Q: The target is the heme-degrading monooxygenase HmoA from Sphaerisporangium: MNAKDSRTQQDERRDGRARAGATRARAGARPAGEDSVYRVMVKLRIHPGMERDFERTWREIAATISRQPANLGQSLAKSPDEDGVYYIVSDWENEERFREFEHSPEHAANRMRLDPFRDPAGTSMTPMLVASRLGAQPAPGRVRVALYLNEPESDRGSVENAYHQISTTLAGRPGLRGNELLRSLRDPRRYAVLSEWDDVPTYREWERSPEHLPTTSPLARYHDKGLGIFGSYEVVAAY

The starting binder is a nanobody, numbered sequentially along its chain: EVQLVESGGGVVQPGGSLRLSCVASRITYDSYDMAWYRQTPGNQRDWLATITLYGVTFYADSVKGRFTVSRDNAKNTVYLQMNSLRPEDTALYYCRDLYGNYWGQGTLVTVSS

The two are predicted to dock like this:
């Protein structure tokens, strides 16, 4: 049985001012891995009743992080399925630049401000690569939905090829704002496709449409039914 | 990749103490937040304590006041000092690097009368 503790890990953030070109690095670059973004995703469980104060504090902190030249984006997301669970999504040019910020006095101060809000038993940090990204940046109110995949060793490249096939087919789909192919740094056979939709009803219309299964079938054989990862989230702030 | 090795487990009587160590290694280690967990057969791993890169500590209520986590970054080592041990503290103890979610193989602590 876990009980709360007063201190948790701090995360990178930036202000509500959108940085022009926050993900413009690599605009026009489509090949996987060549322009990969280093993403740190932090899962947090916020103590009941502290959610609004946490969100406000995070927004203030994100403003300061947005001035880091190597930061490519910051967003805060909320789980629809797990009470009090949030995800901080922090994108950097590469691991070295993230580590430089991580060891800075600014990062230490940010972490001290966030400690009162989080349950350290519910905290984890996952680095990953954004191997391919198509479409708009995350925006408040949008919904992101994850599909988890395991690429057979014998079929290396197959998930990326299927991802691009599906993305081409979906181009222009009403309510779809973009998608990303993510690759785990811990287990390079593991991928996720993260699609972004205007809202939950729009995603549900797609999910129930007659086009859904035929369109997604090239990835169906790679679907990894194992868990330990989020299913969907709603973007509450982005910078 | 990070390799974590726990040590210091053993058999101890109720009320006794043990000190666990977790040594992290890799070609280019960059210390991060570390945590201790324990697991009994048939159950999920229970979180016990976390120590941040900056030395700030957090404890589960079940061990607060009895267990102390500390670190020596020069040695890439995290410690768990366990005092006033009880039979219910019998478990396999793991350390965890919260960056990338690496786990050690565990060290067994048995508290028996």
């Amino acid at each position: 049985m876990n009980a709360k503790d007063s201190r948790t890990q701090q995360d990178e953030r930036r202000d509500g001012r959108a940085r022009a070109g926050a993900t413009r690095a690599r605009a026009g670059a489509r090949p996987a891995g060549e322009d990969s973004v280093y993403r740190v995703m932090v899962k947090l469980r916020i103590h009941p009743g502290m959610e609004r104060d946490f969100e406000r504090t995070w927004r203030e902190i994100a403003a300061t992080i947005s001035r880091q030249p190597a930061n490519l984006g910051q967003s805060l997301a909320k789980s629809p399925d797990e009470d009090g669970v949030y995800y901080i999504v922090s994108d950097w040019e590469n691991e070295e630049r993230f580590r430089e910020f991580e060891h800075s006095p600014e990062h230490a101060a940010n972490r001290m401000r966030l400690d009162p809000f989080r349950d350290p038993a519910g905290t984890s940090m996952t680095p990953m690569l954004v191997a391919s990204r198509l479409g708009a940046q995350p925006a408040p109110g949008r919904v992101r939905v994850a599909l988890y995949l395991n690429e057979p060793e014998s079929d290396r490249g197959s998930v990326e090829n299927a991802y691009h096939q599906i993305s081409t087919t979906l181009a222009g789909r009403p309510g779809l704002r973009g998608n990303e192919l993510l690759r785990s740094l811990r287990d390079p056979r593991r991928y996720a496709v993260l699609s972004e939709w205007d809202d939950v009803p729009t995603y549900r219309e797609w999910e129930r449409s007659p086009e859904h299964l035929p369109t997604t079938s090239p990835l169906a054989r790679y679907h990894d039914k194992g868990l330990g990862i989020f299913g969907s989230y709603e973007v509450v702030a982005a910078y | 990749e990070v390799q974590l090795v726990e040590s210091g487990g053993g058999v101890v009587q109720p009320g006794g103490s043990l000190r666990l160590s977790c040594v992290a290694s890799r070609i280019t280690y960059d210390s991060y937040d570390m945590a201790w967990y324990r697991q009994t057969p048939g159950n999920q791993r229970d979180w016990l304590a976390t120590i941040t890169l900056y030395g700030v500590t957090f404890y589960a209520d079940s061990v607060k006041g009895r267990f102390t986590v500390s670190r020596d970054n020069a040695k890439n080592t995290v410690y768990l000092q366990m005092n006033s041990l009880r039979p219910e503290d019998t478990a396999l103890y793991y350390c965890r690097d919260l960056y990338g979610n690496y786990w050690g193989q565990g060290t067994l602590v048995t508290v028996s009368s």

How does it sit?

A: The structures are computed, so every binding effect is a prediction, not a measurement. In the binder's CDR1, D30 and D33 form salt bridges with the target's helical residues R99 and R111. Framework W47 and CDR2 F58 rest on target P120, while CDR3 lies against target M125, P127 and R186.

Q: Binder Y99, in CDR3, hydrogen-bonds to target Y38 and touches F98, R99, M125 and P127. Would Y99→L hold the target more firmly?

A: Yes, a firmer hold is predicted, and this design becomes the incumbent. Leucine keeps target M125 and P127 and reaches R186. The pose shifts, and binder D97 gains a salt bridge to R186. The smaller hydrophobic side chain may let the loop settle better.

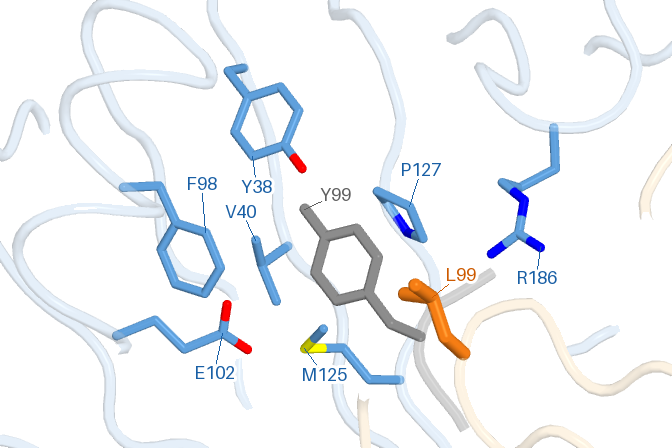
Y99→L near target M125, P127 and R186, with the old side chain gray, the new one orange and target residues blue. Dashes in these pictures mark polar contacts in a single prediction; the text follows the consensus of the predictions, so the two can differ.

Q: Binder Y32, in CDR1, touches target M125, and CDR3 Y102 contacts target R186. What is the net effect of Y32→E + Y102→E?

A: A large predicted loss. No reliable pose emerges. Trading aromatic rings for carboxylates may sacrifice packing, but neither mutation can be singled out.

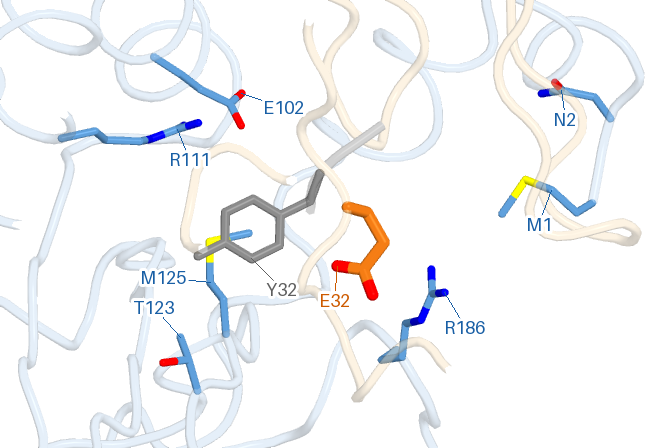
Y32→E near target E102, R111 and M125.

Q: Binder L98, in CDR3, shares a backbone hydrogen bond with target M125. Is binding impaired by L98→Y?

A: Yes, severely, in the prediction. The binder's placement becomes uncertain, so there are no contacts to explain why.

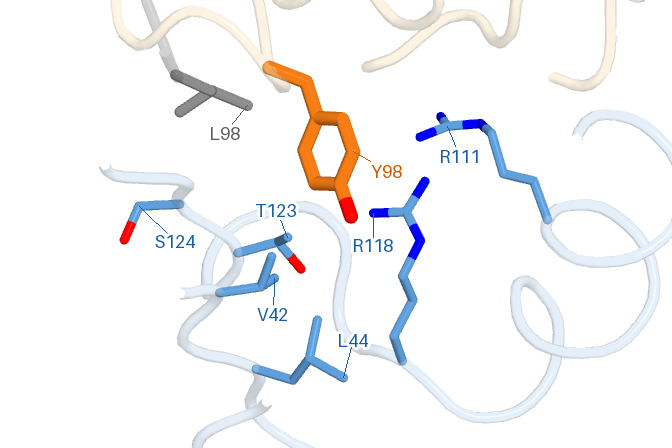
L98→Y near target R118, T123 and S124.

Q: Nearby, binder G100 also pairs with the backbone of target M125. Could G100→A boost binding?

A: No, it is expected to reduce binding. Alanine keeps that bond and touches target R186, but binder D97 loses its salt bridge there. The added methyl may disturb the arginine's position.

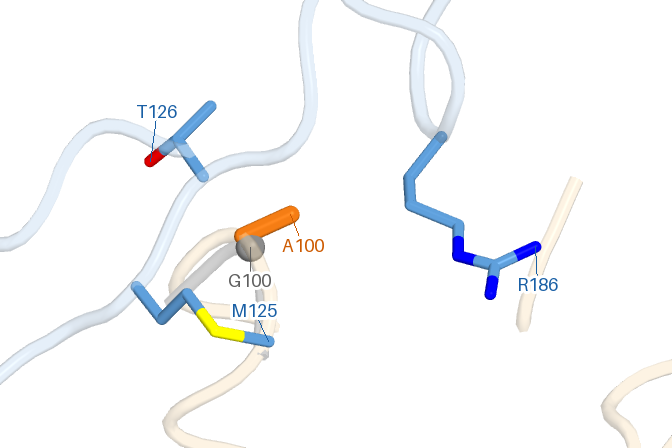
G100→A beside target M125, T126 and R186.

Q: Binder T50, in CDR2, only grazes target P120. Does T50→M make the binder stickier?

A: No, it is modelled as far less sticky. Methionine rests against P120, but the pose shifts and binder F58 loses its contact there. The longer side chain may displace a useful neighbour.

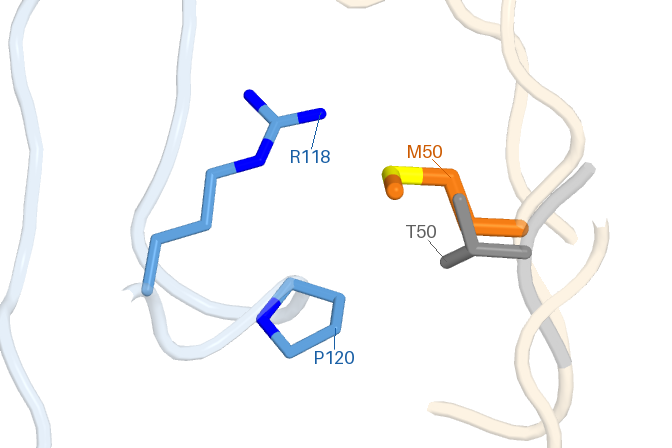
T50→M beside target R118 and P120.

Q: Binder L98 has its backbone bond to target M125, and CDR3 N101 brushes target S124. Is L98→Y + N101→D favourable or unfavourable?

A: Favourable, as computed, and both join Y99→L in the incumbent. Tyrosine keeps the backbone bond, lies against target T123 and hydrogen-bonds to the backbone of P120, as binder T50 now does too. Aspartate settles against target S124. Since L98→Y alone fares badly, N101→D appears to help accommodate the ring, though its effect on its own is unknown.

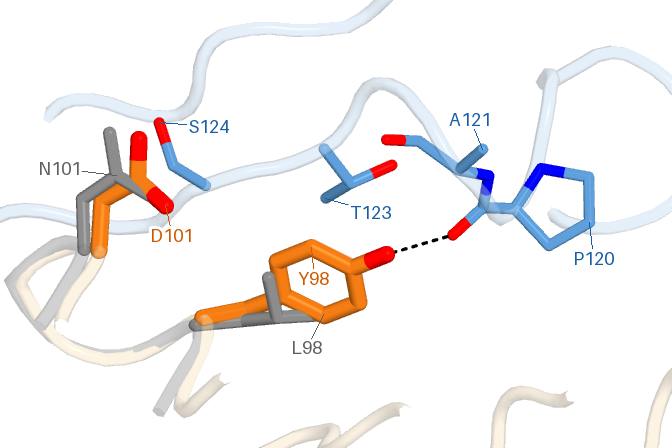
L98→Y + N101→D near target P120, T123 and S124.

Q: Binder D30 bridges to target R99 and hydrogen-bonds to H103, close to the like-charged E102. Binder F58 and Y102 touch target P120 and R186, respectively. Would D30→T + F58→W + Y102→E give a firmer hold?

A: No, a far weaker one is predicted, with no dependable pose. Losing the salt bridge could contribute, as could the bulkier tryptophan or the missing tyrosine ring.

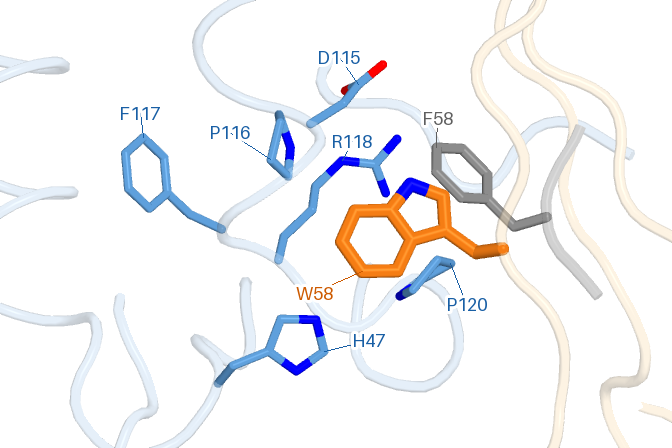
F58→W near target D115, R118 and P120.

Q: Binder G100 still bonds to the backbone of target M125. What is the net effect of G100→A on this incumbent?

A: A large computed loss. The binder cannot be placed with confidence. Perhaps the loop, in this arrangement, needs glycine's small size or flexibility.

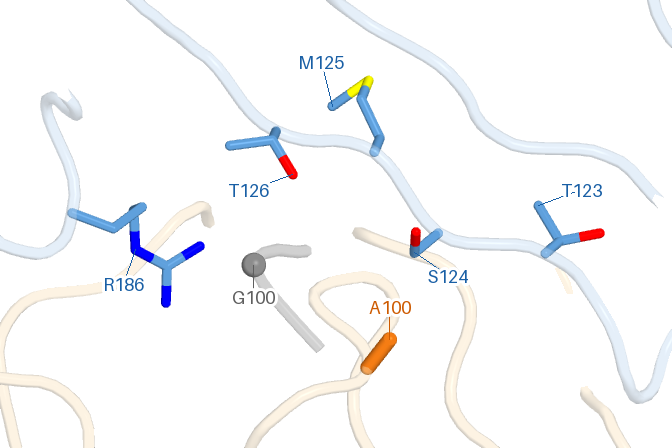
G100→A laid onto the earlier design's pose, near target S124, M125 and R186.

Q: Binder D30 still engages target R99 and H103. Is binding impaired by D30→L alone?

A: Yes, the predicted impairment is severe. No convincing pose appears. Leucine's side chain can form neither the salt bridge nor the hydrogen bond, which probably outweighs any relief from repulsion by target E102.

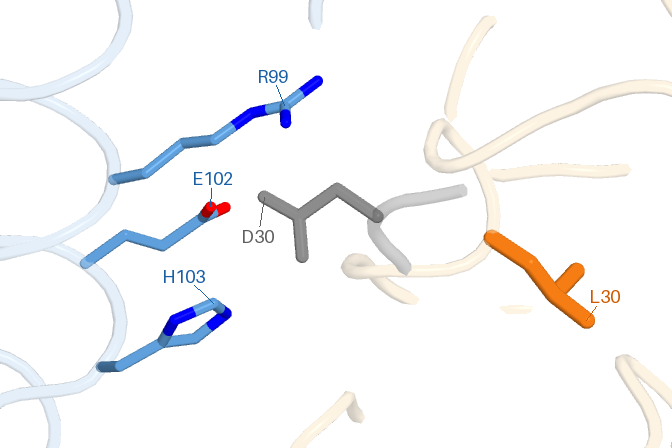
D30→L laid onto the earlier design's pose, beside target R99, E102 and H103.

Q: Binder S31, in CDR1, skims target E102; binder T50 touches and hydrogen-bonds to target P120; and binder G100 pairs with target M125. Could S31→P + T50→M + G100→A boost binding?

A: Yes, a boost is predicted, and all three enter the incumbent. The pose shifts. Methionine lies against target R118 and P120, while alanine keeps the M125 bond, touches P127 and R186, and bonds to R186 through its backbone. Binder Y32 gains a hydrogen bond to target E102, although binder Y98 loses its bond to M125.

Proline makes no lasting contact, but may shape CDR1 for a pose with room for two mutations that are harmful singly. That is an inference, and the gain belongs to the combination.

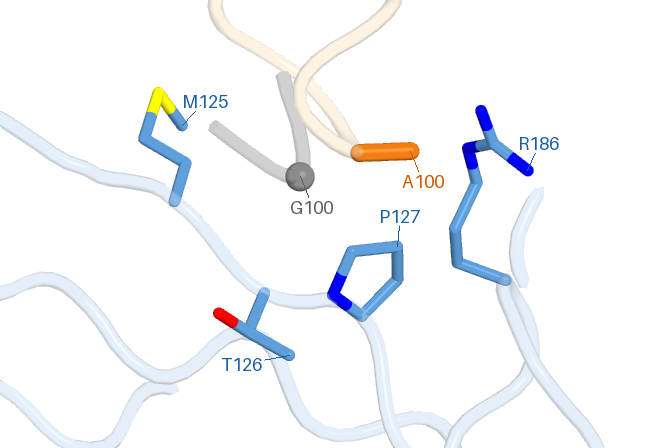
G100→A beside target M125, P127 and R186.

Q: In CDR3, Y98 contacts target P120 and T123, L99 meets target F98, M125 and P127, and A100 engages target M125, P127 and R186. Does Y98→L + L99→Y + A100→Y make the binder stickier?

A: No, far less sticky by prediction, and its position is unresolved. The tyrosine that bonds to target P120 is gone, and adjacent rings may crowd the loop, but these effects cannot be separated.

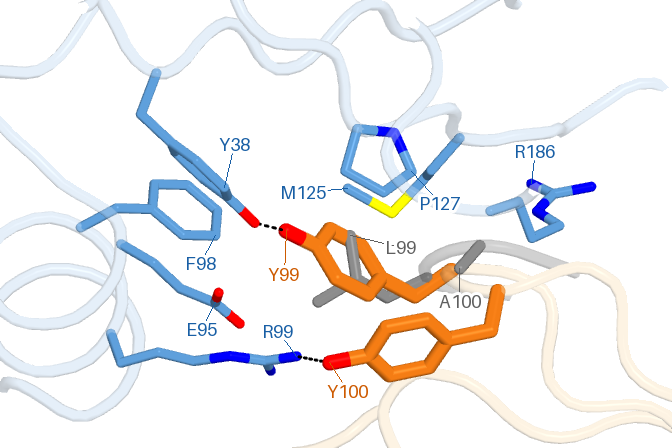
L99→Y + A100→Y near target F98, M125, P127 and R186.

Q: Binder T52, in CDR2, lightly touches target R111 and D115, and binder Y102 leans on target R186. Is T52→V + Y102→S favourable or unfavourable?

A: Strongly unfavourable, as modelled. Valine packs against target R111, but serine finds no steady partner. Binder Y32 loses its hydrogen bond to R111, and binder D33 its salt bridge to target R118. Either the disturbed polar network or the lost ring could be responsible.

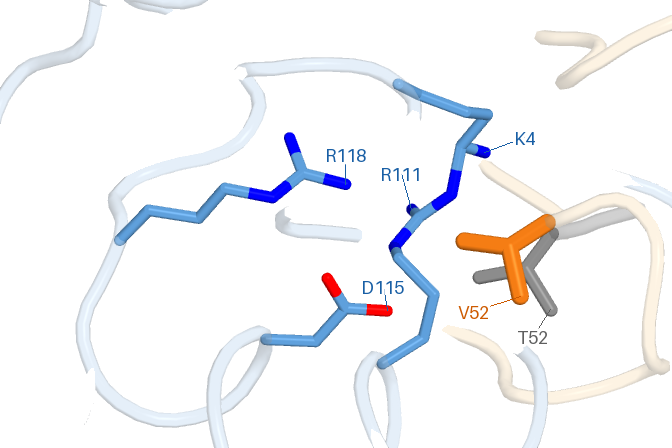
T52→V near target R111, D115 and R118.

Q: Binder Y32 hydrogen-bonds to target E102 and R111 and touches M125, while binder D33 bridges to target R111 and R118. Would Y32→H + D33→E hold more firmly?

A: No, the expected hold is much weaker. Glutamate keeps both salt bridges, and histidine keeps target E102 and M125 but loses R111. Binder M50 also slips off target R118, and binder Y54 stops packing against target E102. Side-chain reach seems to matter here even when charge is conserved.

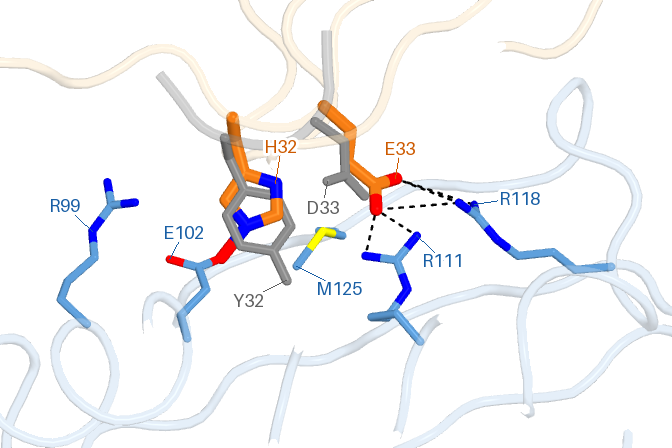
Y32→H + D33→E near target E102, R111, R118 and M125.

Q: Binder A100 pairs with the backbone of target M125 and contacts P127 and R186. What is the net effect of A100→F?

A: A net loss in predicted binding. Phenylalanine keeps target P127 and R186 and adds L185, but the M125 backbone bond disappears, and binder Y98 no longer packs against target P120. The ring may pry the loop off the target's strand.

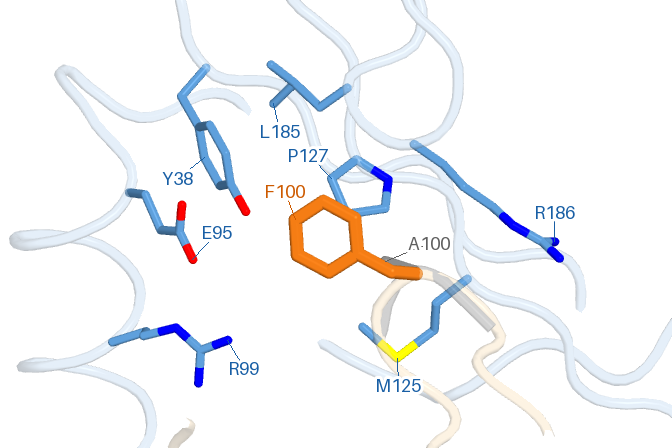
A100→F near target M125, P127, L185 and R186.

Q: Which design is best overall?

A: The incumbent with S31→P + T50→M + L98→Y + Y99→L + G100→A + N101→D, predicted to bind far better than the start, with a confidently modelled interface: EVQLVESGGGVVQPGGSLRLSCVASRITYDPYDMAWYRQTPGNQRDWLAMITLYGVTFYADSVKGRFTVSRDNAKNTVYLQMNSLRPEDTALYYCRDYLADYWGQGTLVTVSS

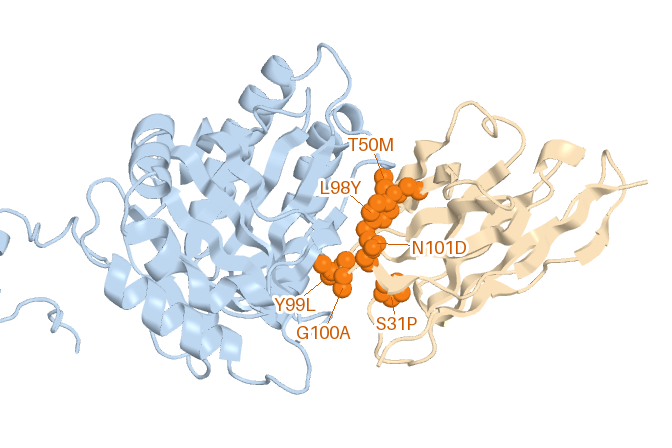
The final complex, with the target pale blue, the binder pale orange and side chains that differ from the start as orange spheres.

Q: What does this target want from a binder?

A: Against the target's helices, the predictions favor polar groups with suitable reach: binder D30 for target R99 and H103, binder Y32 for target E102 and R111, and binder D33 for target R111 and nearby R118. Around target P120, they favor hydrophobic and aromatic packing from binder W47, M50 and Y98, with that tyrosine also bonding to the backbone. Along target M125, P127 and R186, they favor leucine at binder position 99, a small residue at 100 that preserves backbone pairing, and probably tyrosine at 102.

They disfavor a hydrophobic replacement for binder D30, bulky rings at 100, and the combinations that remove Y32 or Y102. Context matters too: binder Y98 is favored alongside D101, and M50 and A100 together with P31, although introducing Y98, M50 or A100 alone lowers predicted binding.